Substitutions in a nanobody designed against bacterial mRNA interferase

Target, bacterial mRNA interferase: MVIRKGSLYWVDFSPAKGSDPMGKRPGLVLQNDLLNDSKLNTVIVAAITSTMKFGELPGNVSLHKGEANLPRPSVINMTQIKTVDKRSLKEKIGTLSKDRMAQVHDGLNLIMDLSESLC

Starting nanobody, numbered sequentially along the chain: QVQLVETGGGLVQPGGSLRLSCTASGFDFLLFAMNWVRQAPGKGLEWLSGIAPVTLRTYYVDSVKGRFTISRDNAKNTLYLQMNSLQPDDTAVYFCARAPGMPIGDLDYFPYWGQGTQVTVSS

Folding the sequences together gives this model.
């Protein structure tokens, strides 16, 4: 399976389980493709939820049903960025548009305060 | 209480310019993407432009690229739309809208809207 930044995958977020009712959940790959193609065993993802109220939080990005082949209206949760094993990425769901990915980058900048020139 | 108030509309000749303002209150303006939307007579809503809160990245519908410029003054909690080279089909009520977070252009998701300001482009 080829892992690409900006693509959505079903991700197993619960390898330690402990009665976690969640199986696989959608995740957005944020990691640079140079690292995705490397021998690195991990990948950085943002968790995606169908709990739409999270779309009202600063930095988060709401997605429509069917967008990038998502089965439900969804939110990319920019405060739930996780490092997972590449083997935890399962089937590819789809790929975000260039404009949507720009919104994700803007949300990441807000959450992590990456833009020093804004002071 | 979230409030958005548009000003700056009016009558202008074809080829003219207007600058719209939207003053925001009741929320932390710095944390949200802001959008401009218009409704021409007898037409549906048309998203025009949006601006990200921190990076200030701008987005435009193709029909206004190069003619309209979105900006924001975060110190004054004010969103702007500079409209140049106006044509009769730009005649509409212009609204500002706050996104729920970062989305821009998703009219169905905008929870808060202003009352609108009328722009009329006529000889």

All structures and changes in binding below are computational predictions, and none has been checked by measurement.

1. The predicted outcome of Pro100Gly for engagement of the target is a large improvement over the starting design. The proline, in the binder's CDR3, rests against target Glu56, whereas glycine makes a backbone-to-backbone hydrogen bond with it. Glycine has the amide hydrogen and flexibility that proline lacks, which probably lets the loop settle better, even though binder Tyr59 and Tyr109 each give up a hydrogen bond. This design becomes the current lead.

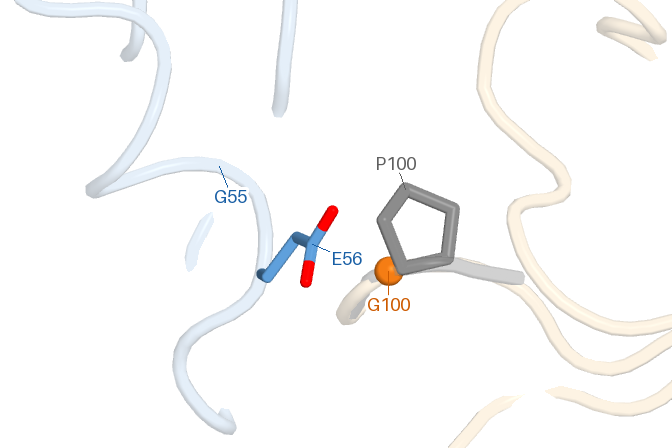
Pro100Gly beside target Gly55 and Glu56, with the old side chain in gray, the new one in orange and target residues in blue. The close-ups each come from a single predicted structure, whose polar contacts are dashed; the discussion ignores those that don't recur across predictions.

2. With Gly100Thr/Tyr109Gln, the binder is predicted to fall far short of the current lead. Thr100 trades the backbone bond with target Glu56 for a hydrogen bond to the backbone of target Gly55. Further along CDR3, Tyr109 lies across target Met52, Ser62, Leu63 and His64; glutamine hydrogen-bonds to target Ser62 and Arg100 but loses Met52 and Leu63. New polar bonds seem poor compensation for a flexible backbone and a broad ring, though the two effects cannot be separated here.

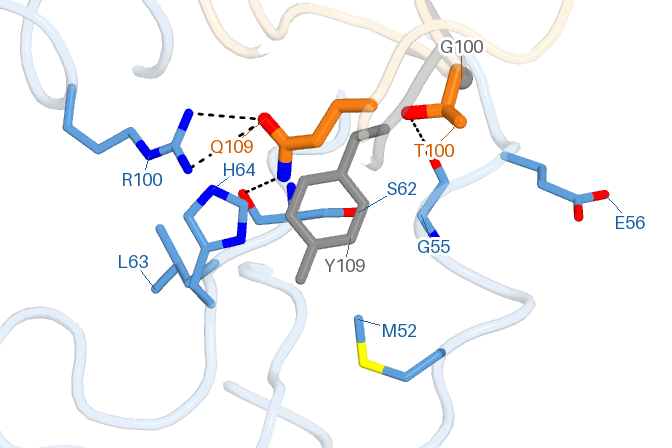
Gly100Thr/Tyr109Gln with target Met52, Gly55, Glu56, Ser62, Leu63, His64 and Arg100.

3. Basically, Val54Asp leaves predicted binding where it is. Both side chains at this CDR2 position touch target Leu110, and aspartate adds a hydrogen bond to target Ser115. That gain may be offset by the cost of putting a charge beside a leucine. The current lead keeps valine.

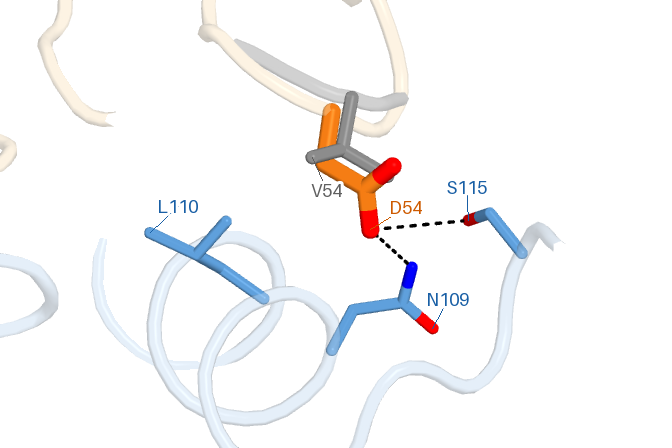
Val54Asp near target Asn109, Leu110 and Ser115.

4. When Tyr109Ser is introduced, the modelled complex is weaker. Tyrosine covers target Met52 and the stretch from Ser62 to His64, and hydrogen-bonds to the target's Leu63 backbone, while serine only grazes Ser62. A hydroxyl on such a short side chain apparently cannot stand in for the ring, so serine is not kept.

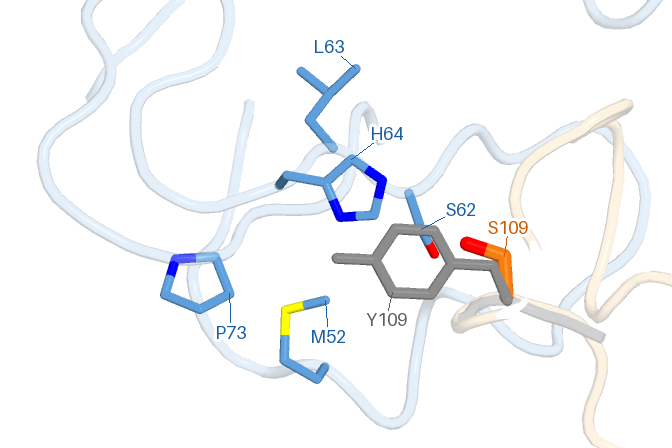
Tyr109Ser with target Met52, Ser62, Leu63, His64 and Pro73.

5. For Gly101Gln, the computed verdict is strongly detrimental. This CDR3 glycine sits lightly against target Gly55, Leu57 and Asn60. The glutamine variant cannot be placed reliably, so there are no new contacts to interpret. A reasonable guess is that the loop passes too close to the target to fit a side chain, or needs a bend that glycine makes most easily.

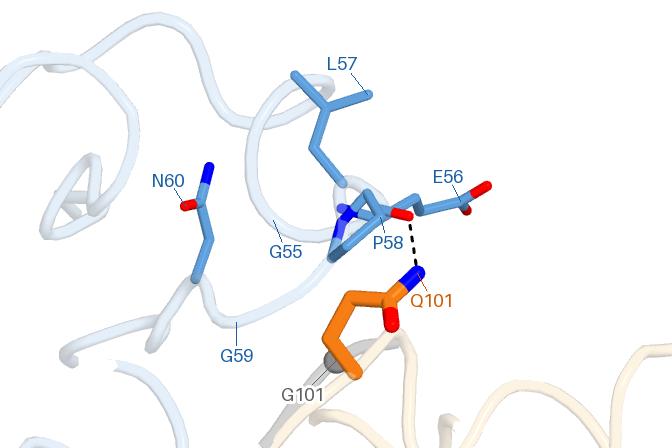
Gly101Gln beside the target segment from Gly55 to Asn60.

6. The expected outcome of Asp106Leu is a loss of binding. The binder's Asp106, in CDR3, forms a salt bridge with target Arg100 and a hydrogen bond with target His64. Leucine touches both residues but can make neither bond, and binder Asp108 also loses contact with that histidine. This patch seems to want a polar, negatively charged partner, and aspartate stays.

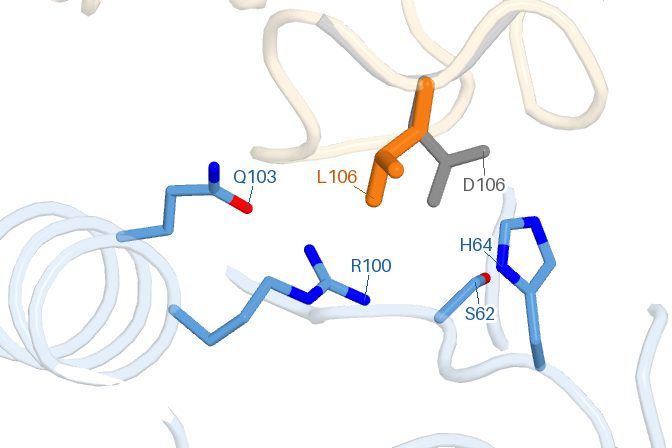
Binder Asp106Leu with target Ser62, His64, Arg100 and Gln103.

7. With Asp108Tyr/Pro111Leu, the binder is predicted to perform like the current lead. Each new CDR3 side chain inherits its predecessor's contact, Tyr108 against target His64 and Leu111 against target Glu56. Binder Tyr59 and Gly101 gain hydrogen bonds, with no net benefit. Such different chemistry giving a similar result suggests tolerant positions, although opposing effects could cancel. Neither substitution is carried forward.

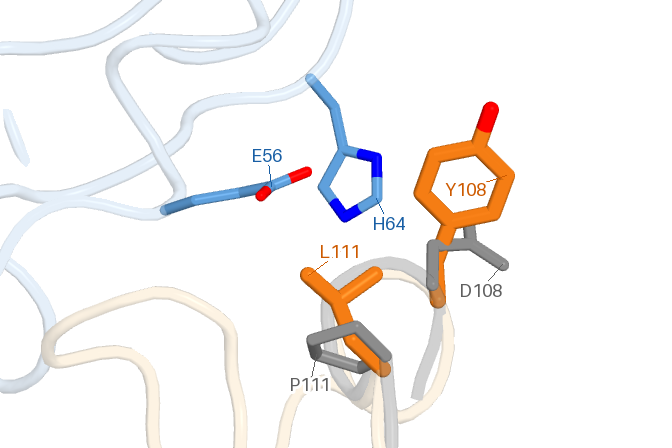
Asp108Tyr/Pro111Leu with target Glu56 and His64.

8. Put simply, Tyr109Phe pushes predicted binding upward. Phenylalanine stays against target Ser62, Leu63 and His64, while the hydrogen bond to the Leu63 backbone and the contact with target Met52 disappear. Read alongside the serine and glutamine variants, this suggests that the ring is the useful part. The hydroxyl may cost more to strip of water than its bond repays. This design, carrying Gly100 and Phe109, is now the current lead.

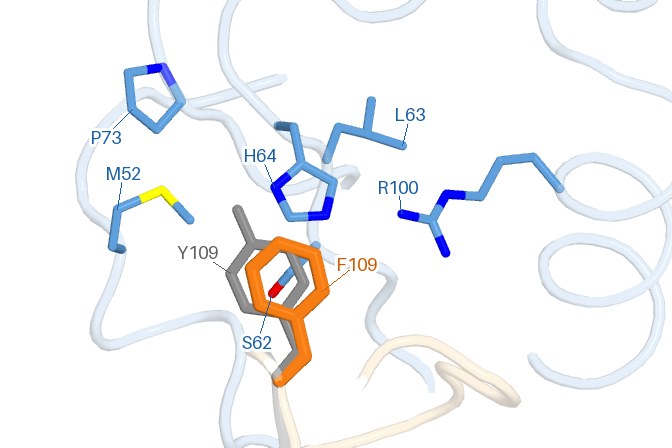
Tyr109Phe among target Met52, Ser62, Leu63, His64, Pro73 and Arg100.

9. When Gly101Met goes in, the predicted complex is much weaker. In the current lead, the glycine skims the target from Gly55 to Asn60; with methionine, no trustworthy arrangement emerges. A polar and a hydrophobic replacement have now both fared badly, which points to limited room or backbone shape more than polarity.

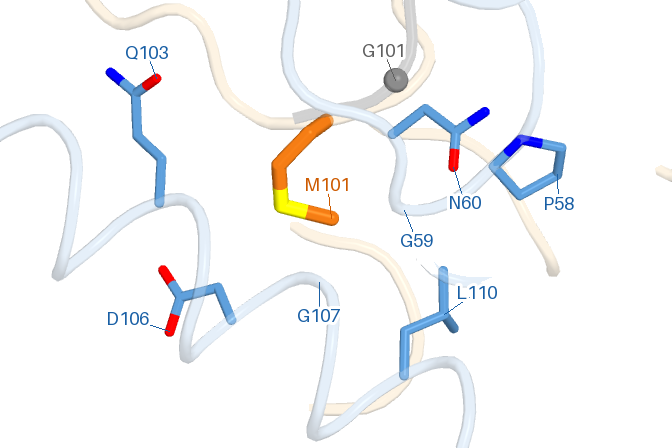
Gly101Met with target Pro58, Gly59, Asn60, Gln103, Asp106, Gly107 and Leu110.

10. The predicted verdict on Met102Phe/Phe109Glu is a heavy loss. Met102, in CDR3, nestles among target Gly59, Asn60, Val61, Asp106 and Gly107, and pairs its backbone with that of Asn60. Neither replacement can be positioned with confidence. A rigid ring may not fit where flexible methionine does, and glutamate removes the aromatic face lying over target Ser62 to His64, but either or both could be responsible.

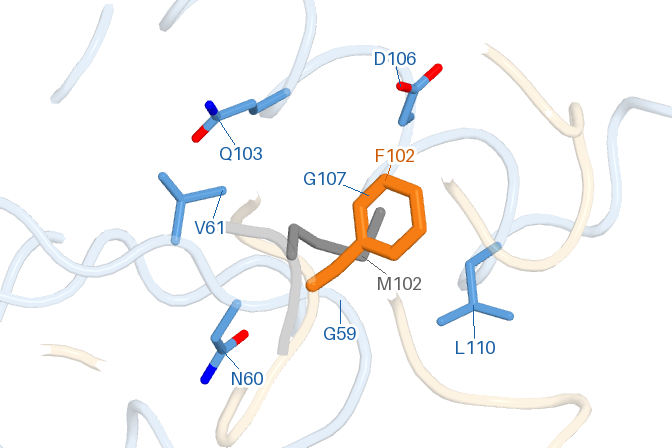
Met102Phe with target Gly59, Asn60, Val61, Gln103, Asp106, Gly107 and Leu110.

11. The outcome of Phe32Met/Thr55His is a drop in predicted engagement. In CDR1, methionine preserves the phenylalanine's contact with target Pro58. In CDR2, Thr55 hydrogen-bonds to target Asp106, whereas histidine loses that bond and lies against target Asn109 and Ser115. Binder Leu31 also comes away from target Leu110. The missing threonine bond is a plausible cause, but the pairing leaves that unproven.

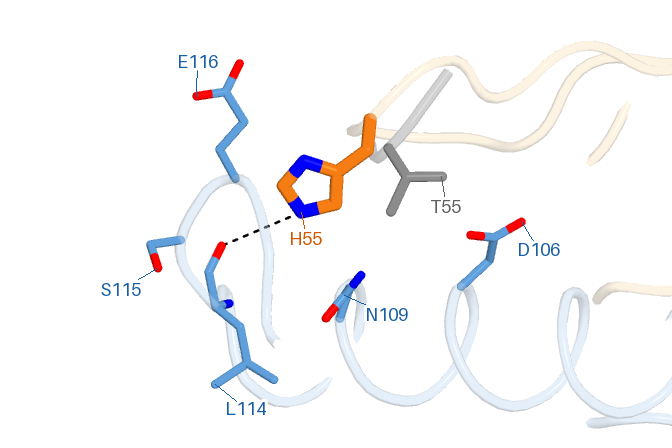
Thr55His near target Asp106, Asn109, Leu114, Ser115 and Glu116.

12. With Ile104Ala, the binder is expected to underperform the current lead by a wide margin. Ile104, in CDR3, uses its backbone to hydrogen-bond to target Gln103, while alanine merely brushes target Arg100. Alanine has the same backbone groups, so the direct contacts explain little. Binder Met102 also loses its packing against target Gly59 and Asn60, hinting that isoleucine's bulk holds the loop in shape.

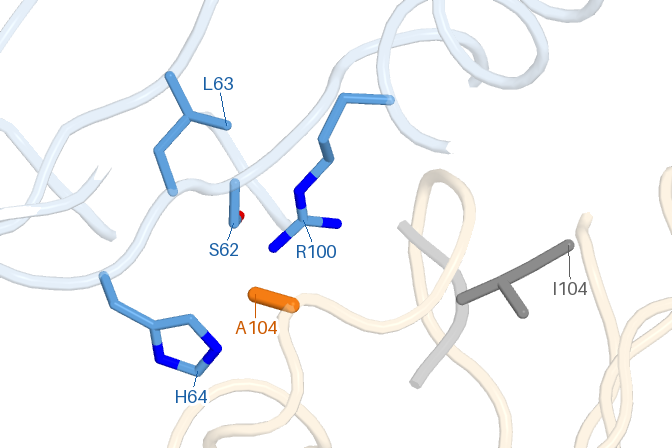
Ile104Ala, with the old binder laid onto the new pose, beside target Ser62, Leu63, His64 and Arg100.

13. In short, Thr55Ala/Arg98Asn pushes computed binding downward. Alanine lacks the hydroxyl for bonding to target Asp106 and hardly reaches that residue or target Asn109. Arg98, at the base of CDR3, has only a glancing contact with target Glu56, and asparagine makes no lasting one. Binder Leu31 again loses target Leu110. This design alone cannot tell us which substitution does the harm.

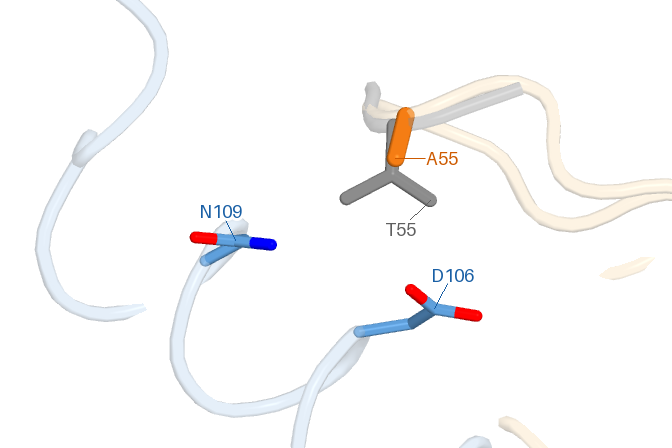
Thr55Ala beside target Asp106 and Asn109.

14. When Arg57Ala is introduced, the modelled complex is about as tight as before. This CDR2 arginine rests on target Ala102 and forms a salt bridge with target Asp106, and alanine does neither. The bridge may be worth little in competition with water, or new contacts may compensate, since binder Val54 reaches target Asn109 and binder Met102 reaches target Gln103. The current lead is unchanged.

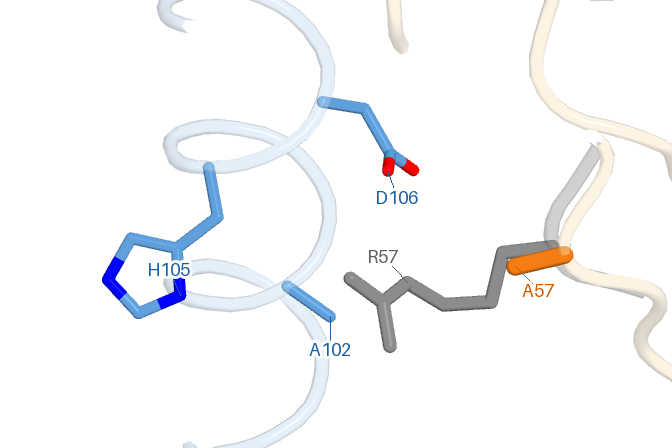
Arg57Ala with target Ala102, His105 and Asp106.

15. For Arg98Asn alone, the computed verdict is detrimental. The faint contact with target Glu56 goes, as does the one between binder Leu31 and target Leu110. Arginine may support the binder's loops or offer a favorable charge near the glutamate. Since this substitution is enough to cause a loss, design 13 cannot be taken as evidence against Thr55Ala.

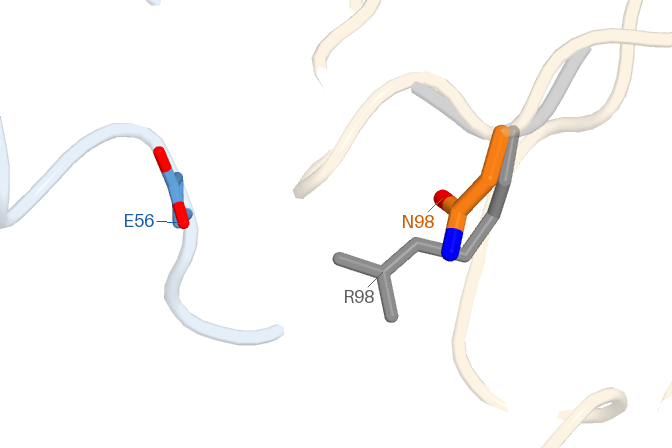
Arg98Asn near target Glu56.

16. The predicted outcome of Pro111Ala is essentially no change. Proline leans on target Glu56, while alanine has no persistent partner on the target. Small shifts occur elsewhere in CDR3, including a backbone bond between binder Gly101 and target Gly55. Together with the leucine in design 7, this suggests that position 111 contributes little. Proline stays.

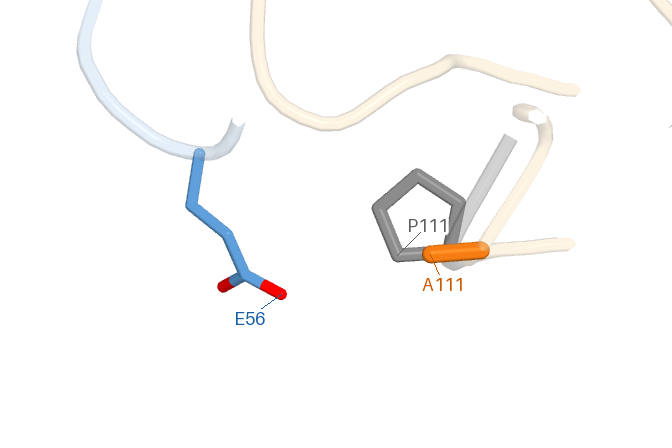
Pro111Ala beside target Glu56.

17. With Arg57Asn, the binder is computed to be on a par with the current lead. Asparagine replaces the salt bridge to target Asp106 with a hydrogen bond and no longer touches target Ala102. Arginine, alanine and asparagine all behave similarly, so a positive charge appears optional here. The current lead retains arginine.

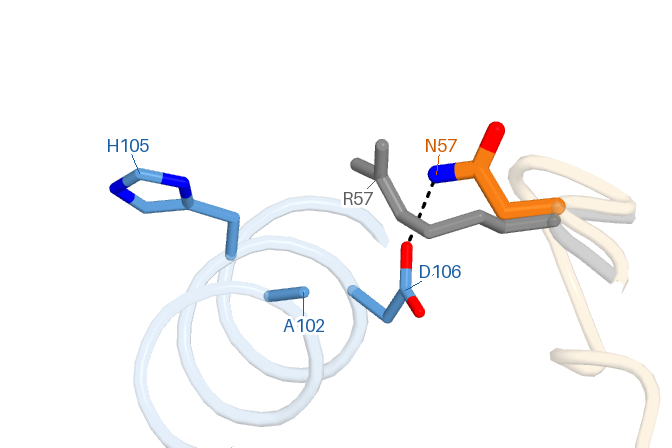
Arg57Asn with target Ala102, His105 and Asp106.

18. Basically, Tyr59Trp/Pro103Asn moves predicted binding upward. In CDR2, the larger tryptophan rests on target Gln103, which tyrosine only skims. In CDR3, a loosely engaged proline gives way to an asparagine that sits against target Val61 and Ser62 and hydrogen-bonds to the Ser62 backbone, a natural use for an amide beside a strand. Nearby, binder Ile104 swaps its hydrogen bond to target Gln103 for packing, and binder Phe109 reaches target Met52. Neither substitution is tested alone, so the gain belongs to the pair, and both enter the current lead.

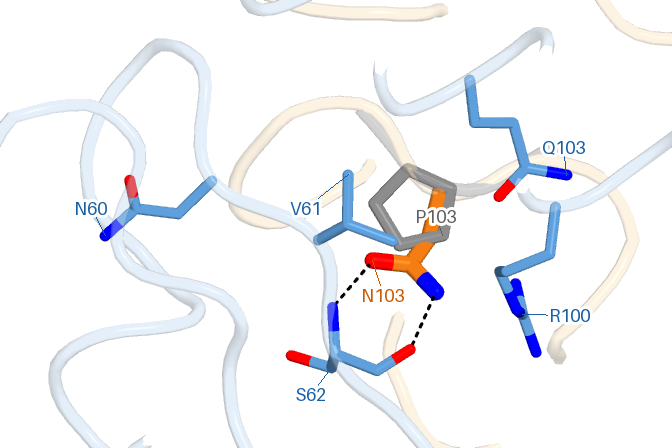
Pro103Asn with target Asn60, Val61, Ser62, Arg100 and Gln103.

The best design overall is design 18, which carries Tyr59Trp/Pro100Gly/Pro103Asn/Tyr109Phe. It is predicted to bind far better than the starting nanobody, and its interface is modelled with confidence.

Its sequence: QVQLVETGGGLVQPGGSLRLSCTASGFDFLLFAMNWVRQAPGKGLEWLSGIAPVTLRTWYVDSVKGRFTISRDNAKNTLYLQMNSLQPDDTAVYFCARAGGMNIGDLDFFPYWGQGTQVTVSS

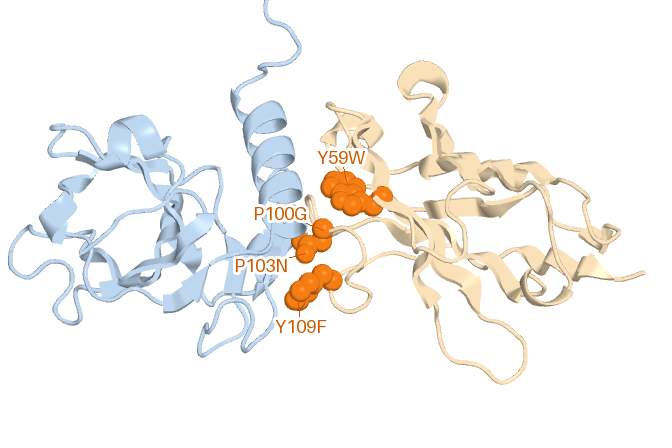
The whole final complex, with the target in pale blue, the binder in pale orange and the side chains that differ from the start as orange spheres.

The predictions favor a binder whose CDR3 follows the target closely from Gly55 to His64. That means glycine at binder positions 100 and 101, a bulky isoleucine at 104, and an aspartate at 106 facing target Arg100 and His64. Binder position 109 does best with an aromatic ring over target Ser62 to His64, with phenylalanine ahead of tyrosine. Binder Met102 sits between the target's Gly59 to Val61 segment and the helix carrying Asp106 and Gly107, and looks worth keeping, though it is only changed as part of a pair.

Around that core, the predictions favor keeping binder Arg98 and adding Trp59 and Asn103 together. The best design also retains hydrophobic Leu31 and Phe32 against target Pro58, and Thr55 bonded to target Asp106, although their individual worth is untested. Binder positions 54, 57, 111 and probably 108 tolerate the replacements tried. The things to avoid are proline at binder position 100, long side chains at 101, trimming 104 to alanine, a hydrophobic residue at 106, and small or polar replacements for the ring at 109. An extra hydrogen bond is not, by itself, a reliable sign of tighter predicted binding.